The target is the AlpA family phage regulatory protein from Aromatoleum aromaticum.

Target sequence: MSSSATTHAIELGTVKDVAAILTIHEKTVWRWMREDDTFPRQIRLSSACSRWDLNAVRAWIAGRVEVQQ

Starting antibody Fv, numbered sequentially along each chain: VH: QVQLVESGGGLVQPGGSLRLSCAASGLTISDYYMNWVRQAPGKGLEWVSVITDRGTTTYADSVKGRFTISRHNSKNTLYLEMNSLRPEDTAVYYCAREDEDTFDGMDVWGQGTTVTVSS VL: DIQLTQSPSSLSASVGDRVTITCQASQDISSYLNWYQQKPGKAPKLLIYDASKLYTGVPSRFSASGSGTDFTFTISSLQPEDIATYYCQHDGYGPDGKYTFGGGTKVEIK

Folding the sequences together gives this model.
Amino acid sequence: MSSSATTHAIELGTVKDVAAILTIHEKTVWRWMREDDTFPRQIRLSSACSRWDLNAVRAWIAGRVEVQQ
Amino acid sequence: QVQLVESGGGLVQPGGSLRLSCAASGLTISDYYMNWVRQAPGKGLEWVSVITDRGTTTYADSVKGRFTISRHNSKNTLYLEMNSLRPEDTAVYYCAREDEDTFDGMDVWGQGTTVTVSS
Amino acid sequence: DIQLTQSPSSLSASVGDRVTITCQASQDISSYLNWYQQKPGKAPKLLIYDASKLYTGVPSRFSASGSGTDFTFTISSLQPEDIATYYCQHDGYGPDGKYTFGGGTKVEIK
Repeated sequence: MSSSATTHAIELGTVKDVAAILTIHEKTVWRWMREDDTFPRQIRLSSACSRWDLNAVRAWIAGRVEVQQ
Repeated sequence: QVQLVESGGGLVQPGGSLRLSCAASGLTISDYYMNWVRQAPGKGLEWVSVITDRGTTTYADSVKGRFTISRHNSKNTLYLEMNSLRPEDTAVYYCAREDEDTFDGMDVWGQGTTVTVSS
Repeated sequence: DIQLTQSPSSLSASVGDRVTITCQASQDISSYLNWYQQKPGKAPKLLIYDASKLYTGVPSRFSASGSGTDFTFTISSLQPEDIATYYCQHDGYGPDGKYTFGGGTKVEIK
């Protein structure tokens, strides 16, 4: 009985995509990134290009829902 | 009525220290981002520092390591502790409120306190 | 760090004239830009936020537009009480988290 690692596709999004997932203002995404050490950090592809791992964002909110239940 | 009042400015020698205060009324400063902004004589506005509602601080490169922003919540007062002062720190220092829930920019300002760094 | 370049640095206009001031950012800052008015001897006063939104109580002759790197501020009909220096300001949202003011534009009446 073997187990195989499941590789999930990397899904990058902009600040707007993160805001849409969390149903918050895009400026709140920047605020939480700076103020909450648990919030997923930006991936800077260049000085003017920031992305987030959207799977990490979804995992982050899922973990908070589980704790509060 | 919402009001911010700065104090603690004065004349200080280079290398000296000074602490500015910003007393708030009509608002609870721990609910907002609070900023210090300065203006050298005859010059434009220069952002100095911010403290967030959660207490996270950020500084302009020109003052980082020399200035410390802080607040005392029960006194409803914002502070700027300035060390190793230089002549280029000479300015009027304003405190300003920023409401992060409405993203309206700095919508309440004090009238400023003057710091002069001169021998 | 983000740099904001305002143009012009000063201007003179007659009462009733349309006044236009520009602000150019060194990189894309989305709509994360505000405009302030400062009269001599007074603290700055917020006029416009989020590139184009009029702050509460600000007269409708003030307006602004732009996104990305190019922003414009307009007074549709200059009034005597509009003598001031006007500043654009990046509001610190974005990857670097720092606030920046433009150099200012001094507006005078001819």

All structures and outcomes described here were computed, and none was measured in an experiment.

## Variant 1: heavy-chain 56 and 103

The first variant combined heavy-chain T56->F/F103->Y. T56, in CDR-H2, only grazed target R34 and E35, while F103, in CDR-H3, lay against target H25 and K27. With these substitutions, the binder's predicted hold on the target loosened, and the starting design was kept. No reliable pose emerged, so the contacts could not show which change was responsible.

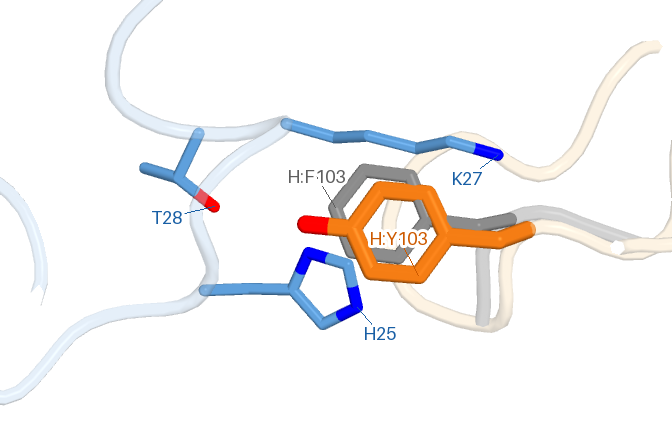
Heavy-chain F103->Y overlaid on the earlier pose beside target H25, K27 and T28, with the old side chain gray, the new one orange and target residues blue. In every panel, a dashed line is a polar contact in that particular model; the text follows the consensus of the predictions, so the two can differ.

## Variant 2: light-chain 91 and 92

Light-chain D91->E/G92->D altered CDR-L3, where D91 formed a salt bridge with target K27 and the G92 backbone hydrogen-bonded to target R34. Compared with the starting design, the pair produced looser predicted binding and was dropped. The new contacts were uncertain, but a longer acid may have misaligned the bridge, or replacing glycine may have strained the loop.

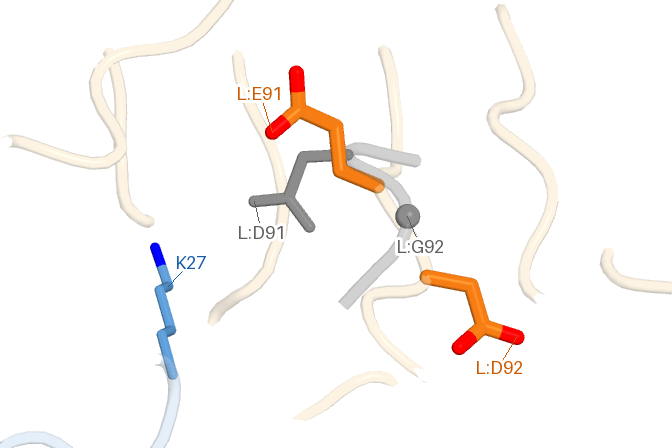
Light-chain D91->E/G92->D with target K27.

## Variant 3: light-chain 93 and 97

Light-chain Y93->W/G97->W put two tryptophans into CDR-L3. Y93 had rested on target K27 and W30, and G97 had scarcely reached target R34. Predicted binding afterward was stronger, making this the best design so far.

W93 kept the tyrosine's partners and added target R31 and R34, W97 settled against R34, and heavy-chain F103 gained contact with target T28. Broad indole rings probably suited the flat, charged ends of the arginines, although neither substitution was tested alone.

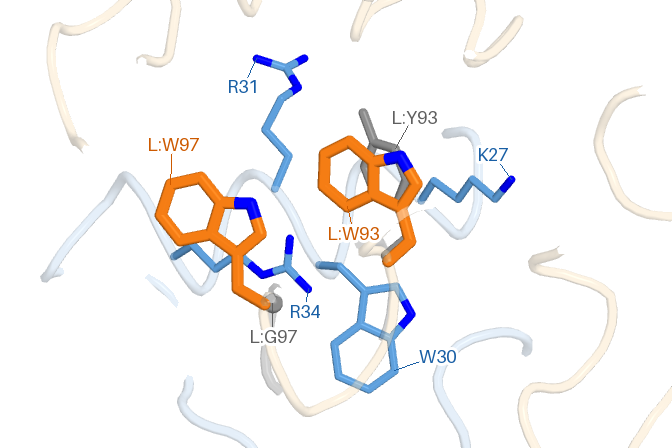
Light-chain Y93->W/G97->W with target K27, W30, R31 and R34.

## Variant 4: heavy-chain 54, light-chain 95

Heavy-chain R54->Y was paired with light-chain P95->G. R54, in CDR-H2, touched target E35 and hydrogen-bonded to its backbone. P95, in CDR-L3, sat against target W30 and R44, with its own backbone bonded to target Q42. With this pair, the modelled hold loosened greatly, and neither was kept. No dependable pose was found; losing a positive charge near E35 and the rigidity of proline could both have hurt.

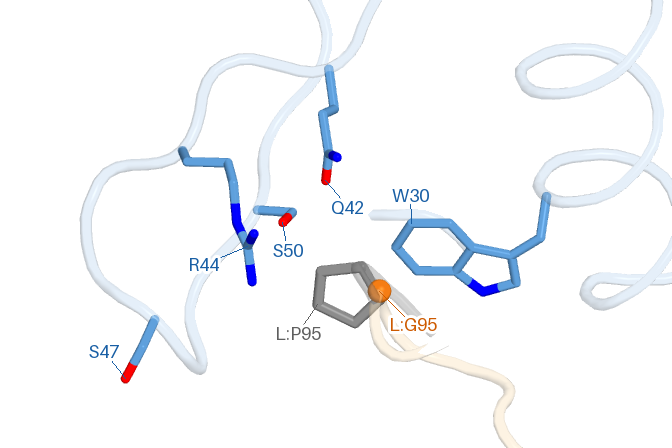
Light-chain P95->G with target W30, Q42, R44, S47 and S50.

## Variant 5: heavy-chain 103

Heavy-chain F103->Y now came alone, at a ring touching target H25, K27 and T28. Compared with the best design so far, it produced tighter predicted binding and was carried forward with the two tryptophans.

Y103 stayed against H25 and K27 and made hydrogen bonds to T28, including its backbone. Tyrosine differs from phenylalanine by one hydroxyl, so the gain likely came from adding polar bonds while preserving the ring.

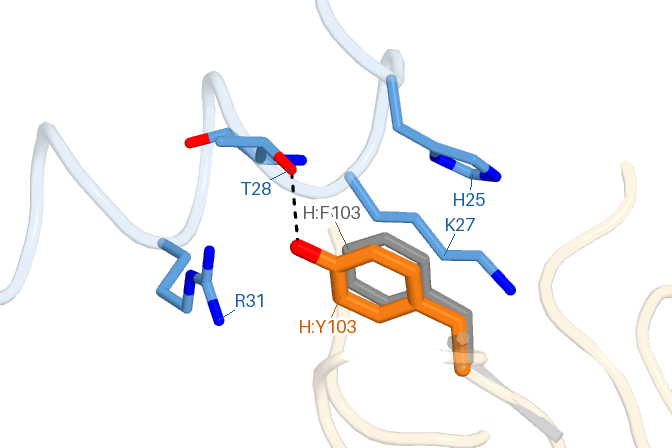
Heavy-chain F103->Y with target H25, K27, T28 and R31.

## Variant 6: heavy-chain 100, light-chain 32

Heavy-chain E100->S accompanied light-chain Y32->W. E100, in CDR-H3, leaned on target R31. Y32, in CDR-L1, nestled against target E26, K27 and W30, hydrogen-bonding to E26 and W30. Computed binding after these substitutions was much weaker, and they were discarded. The binder could not be placed confidently, but tryptophan lacks the hydroxyl and may have been too bulky for the tyrosine's site.

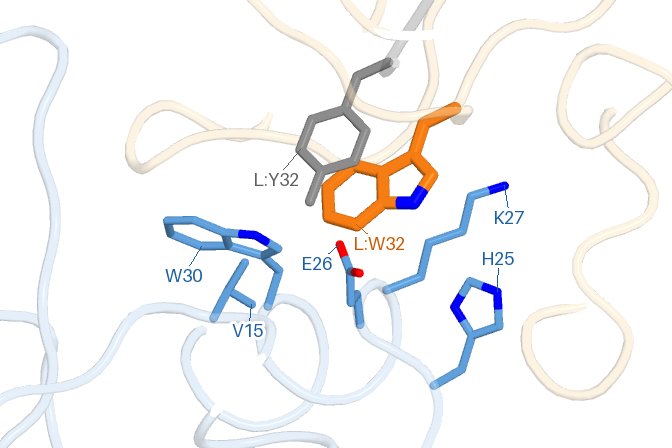
Light-chain Y32->W with target V15, H25, E26, K27 and W30.

## Variant 7: heavy-chain 103, light-chain 97

Heavy-chain Y103->D and light-chain W97->F replaced the tyrosine beside target H25, K27 and T28 and the tryptophan on target R34. With both, the predicted hold loosened sharply, so Y103 and W97 stayed. No trustworthy pose resulted. Reduced aromatic surface was a plausible cause, since aspartate has no ring and phenylalanine is smaller than tryptophan.

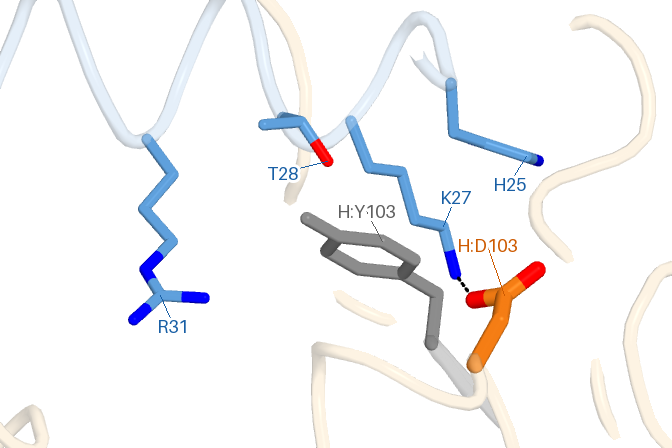
Heavy-chain Y103->D with target H25, K27, T28 and R31.

## Variant 8: light-chain 92 and 94

Light-chain G92->E/G94->A replaced two CDR-L3 glycines whose backbones hydrogen-bonded to target R34. Against the best design so far, this produced far looser modelled binding and was set aside.

Both new side chains touched target W30, E92 formed a salt bridge with R34, and heavy-chain T52 gained a hydrogen bond to target E35. However, both backbone bonds disappeared, light-chain D50 lost its bridge to target K27, and light-chain Q27 left target S47 and A48. The glycines probably allowed a loop shape worth more than the added contacts.

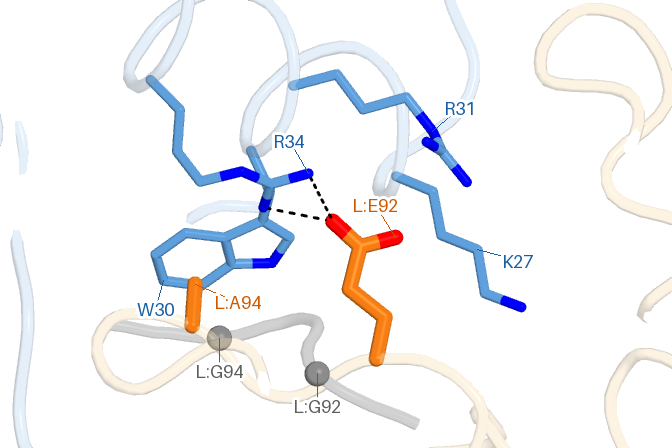
Light-chain G92->E/G94->A with target K27, W30, R31 and R34.

## Variant 9: heavy-chain 56

Heavy-chain T56->F was tested alone, at a position with no consistent target contact. Predicted binding afterward was much weaker, and threonine was retained. The pose was uncertain, and the contacts did not explain the loss. Together with variant 5, this suggested that F56 had masked a useful tyrosine in variant 1.

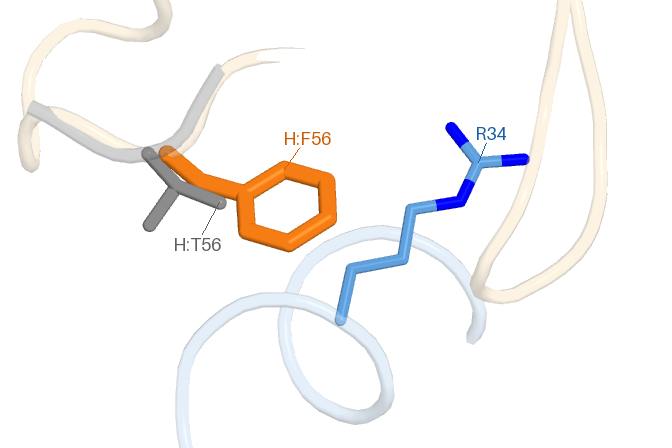
Heavy-chain T56->F overlaid on the earlier pose, with target R34.

## Variant 10: light-chain 94 and 97

Light-chain G94->A/W97->D changed two partners of target R34, one bonding through its backbone and the other packing through its ring. With these substitutions, the computed hold loosened markedly, and both were dropped. No clear pose emerged. Aspartate can attract arginine, but here it apparently could not make up for losing the indole and the flexible glycine.

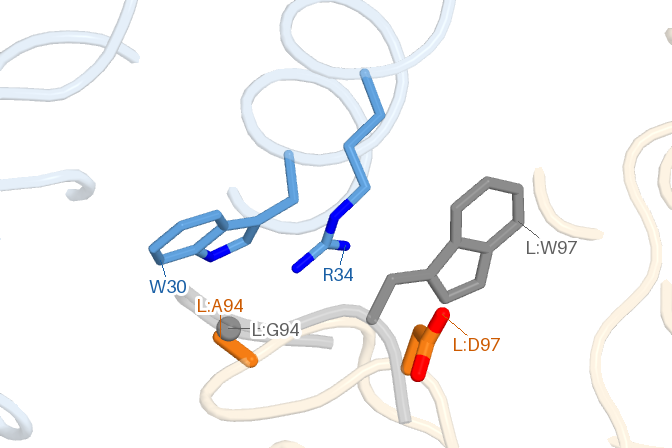
Light-chain G94->A/W97->D with target W30 and R34.

## Variant 11: light-chain 95

Light-chain P95->W replaced the proline that contacted target W30, Q42 and R44. Compared with the best design so far, it produced much looser predicted binding, so proline stayed.

W95 traded those partners for target M33. Light-chain Q27, D50 and G92 also lost their bonds to target S47, K27 and R34, respectively. Such scattered losses suggested that the large ring had shifted how the light chain sat.

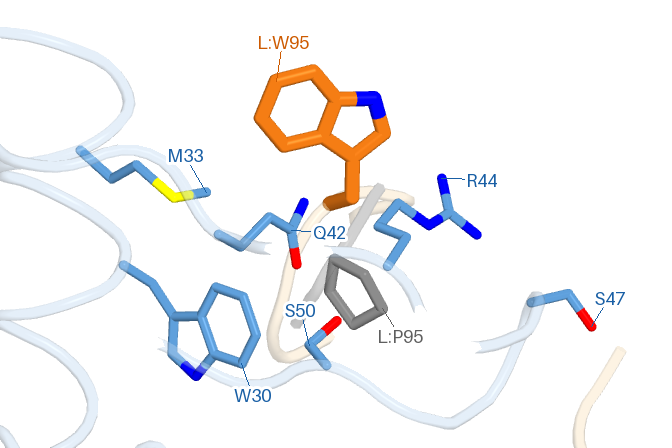
Light-chain P95->W with target W30, M33, Q42, R44, S47 and S50.

## Variant 12: heavy-chain 103, light-chain 97

Heavy-chain Y103->F removed the hydroxyl near target T28, and light-chain W97->S removed the ring on target R34. Modelled binding after the pair was far weaker, and it was not adopted.

F103 still touched target H25 and K27 but made no bonds to T28, while S97 hardly reached R34. Light-chain P95 lost its bond to target Q42. New hydrogen bonds from heavy-chain R54 to target E35 and from light-chain D96 to R34 apparently did not compensate.

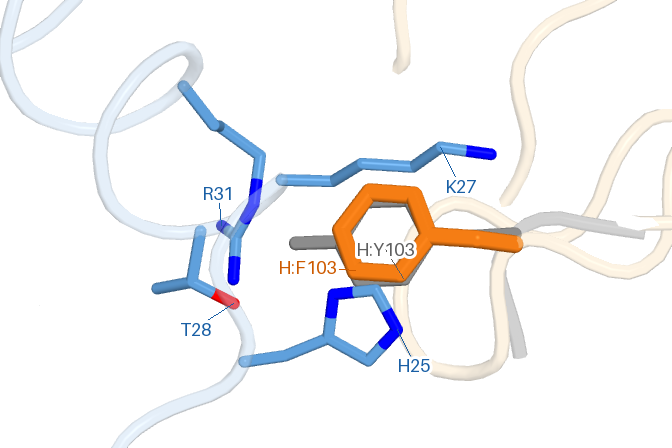
Heavy-chain Y103->F with target H25, K27, T28 and R31.

## Variant 13: heavy-chain 103, light-chain 96

Heavy-chain Y103->A came with light-chain D96->Y. Y103 had engaged target H25, K27 and T28, and D96, in CDR-L3, had formed a salt bridge with target R44. With both replaced, the expected hold loosened greatly, and the variant was discarded. Its pose was unresolved, but alanine could hardly fill the ring's space, and neutral tyrosine cannot form a salt bridge.

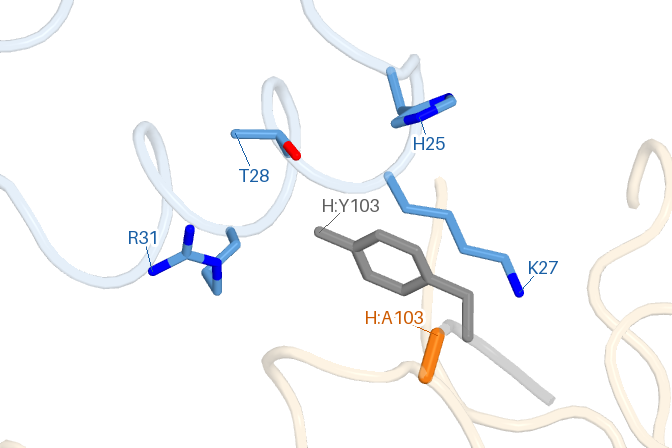
Heavy-chain Y103->A with target H25, K27, T28 and R31.

## Variant 14: light-chain 94 and 96

Light-chain G94->D/D96->G swapped the glycine bonded to target R34 with the aspartate paired to target R44. Relative to the best design so far, the swap produced far looser predicted binding and was dropped. No firm pose was available. Since net charge was unchanged, the exact placement of charge and flexibility probably mattered.

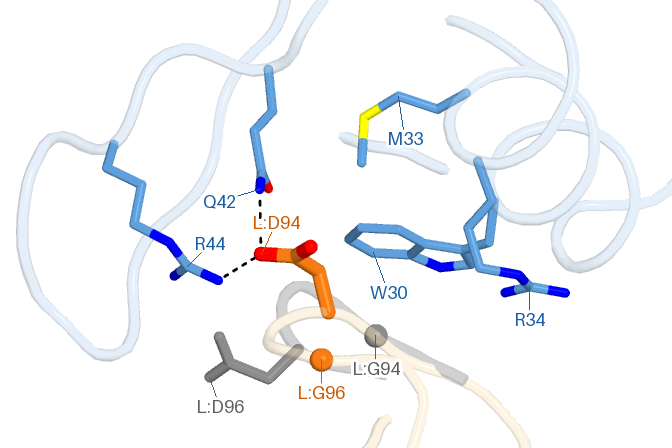
Light-chain G94->D/D96->G with target W30, M33, R34, Q42 and R44.

## Variant 15: light-chain 32

Light-chain Y32->H changed only the tyrosine lying against target E26, K27 and W30. Computed binding afterward was much weaker, so Y32 remained. The new contacts could not be assigned. Histidine is also aromatic and polar, but it was probably too short to reproduce the hydrogen bonds to E26 and W30.

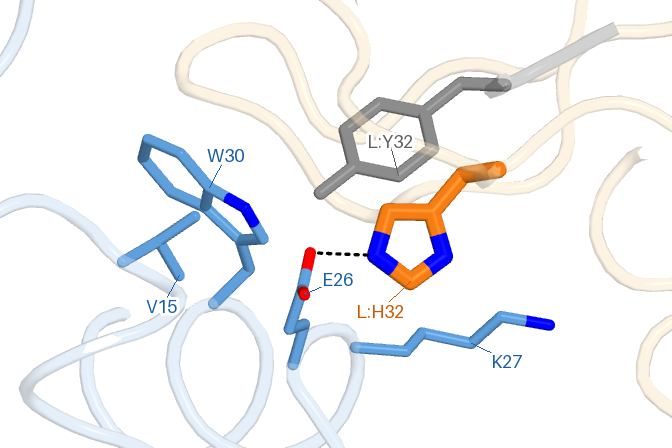
Light-chain Y32->H with target V15, E26, K27 and W30.

## Variant 16: heavy-chain 54, light-chain 32

Heavy-chain R54->K joined light-chain Y32->E. R54 had formed a salt bridge with target E35, and Y32 had contacted target E26, K27 and W30. With this pair, the predicted hold loosened severely, and neither was kept. The pose remained in doubt. Lysine preserved the positive charge, whereas glutamate removed a ring and may have repelled E26, although their effects were not separated.

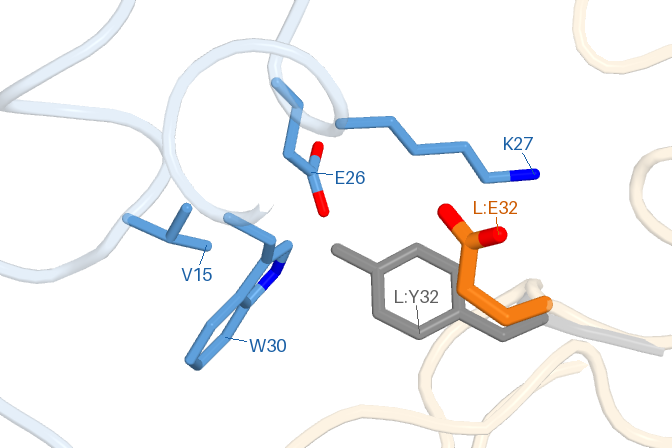
Light-chain Y32->E overlaid on the earlier pose, with target V15, E26, K27 and W30.

## Variant 17: heavy-chain 53 and 100

Heavy-chain D53->T/E100->V replaced two acids. D53, in CDR-H2, sat close to the likewise negative target E35, and E100 rested on target R31. Compared with the best design so far, the pair produced tighter predicted binding and was kept.

T53 only brushed E35, and V100 maintained the packing on R31. Heavy-chain Y33 gained packing on E35, and heavy-chain Y103 added packing on target T28 and a hydrogen bond to R31, while light-chain Q27 lost its bond to target S47. Relief of charge repulsion was a likely contributor, but neither substitution could be credited alone.

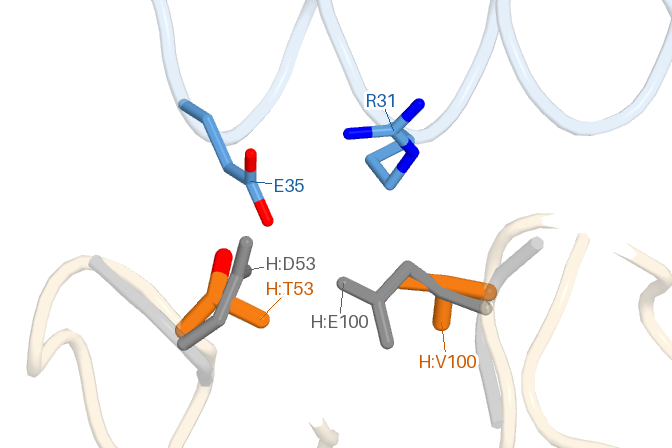
Heavy-chain D53->T/E100->V with target R31 and E35.

## The resulting design

Variant 17 was the best overall, with far stronger predicted binding than the start. It carried heavy-chain D53->T/E100->V/F103->Y and light-chain Y93->W/G97->W.

Final sequence: VH: QVQLVESGGGLVQPGGSLRLSCAASGLTISDYYMNWVRQAPGKGLEWVSVITTRGTTTYADSVKGRFTISRHNSKNTLYLEMNSLRPEDTAVYYCAREDVDTYDGMDVWGQGTTVTVSS VL: DIQLTQSPSSLSASVGDRVTITCQASQDISSYLNWYQQKPGKAPKLLIYDASKLYTGVPSRFSASGSGTDFTFTISSLQPEDIATYYCQHDGWGPDWKYTFGGGTKVEIK

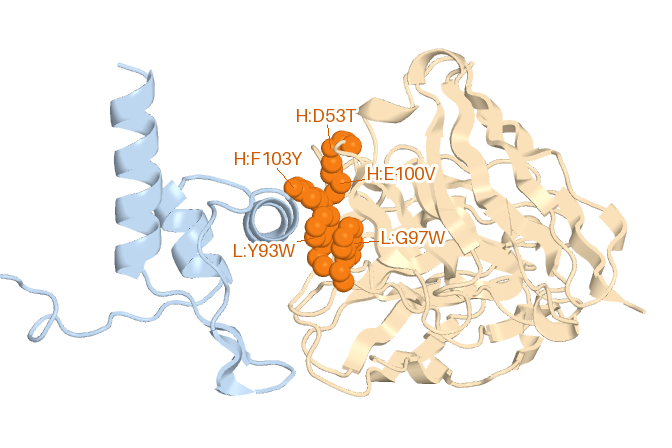
The whole final complex, with the target pale blue, the binder pale orange and side chains that differ from the start as orange spheres.

The predictions favored aromatic side chains along the target surface from H25 to E35. Tyrosine suited heavy-chain 103 and light-chain 32, where it both packed and hydrogen-bonded, while tryptophans at light-chain 93 and 97 together covered target K27, W30, R31 and R34. Heavy-chain Y33 engaged target R31 and E35.

They also favored matched charges: light-chain D50 and D91 at target K27, light-chain D96 at target R44, and heavy-chain R54 at target E35. Neutral residues at heavy-chain 53 and 100 were preferred as a pair.

Finally, the predictions favored keeping light-chain G92, G94 and P95, whose backbones bonded to the target. They argued against adding bulk at those positions, placing phenylalanine at heavy-chain 56, or replacing the tyrosines at light-chain 32 and heavy-chain 103, even with the other rings tried.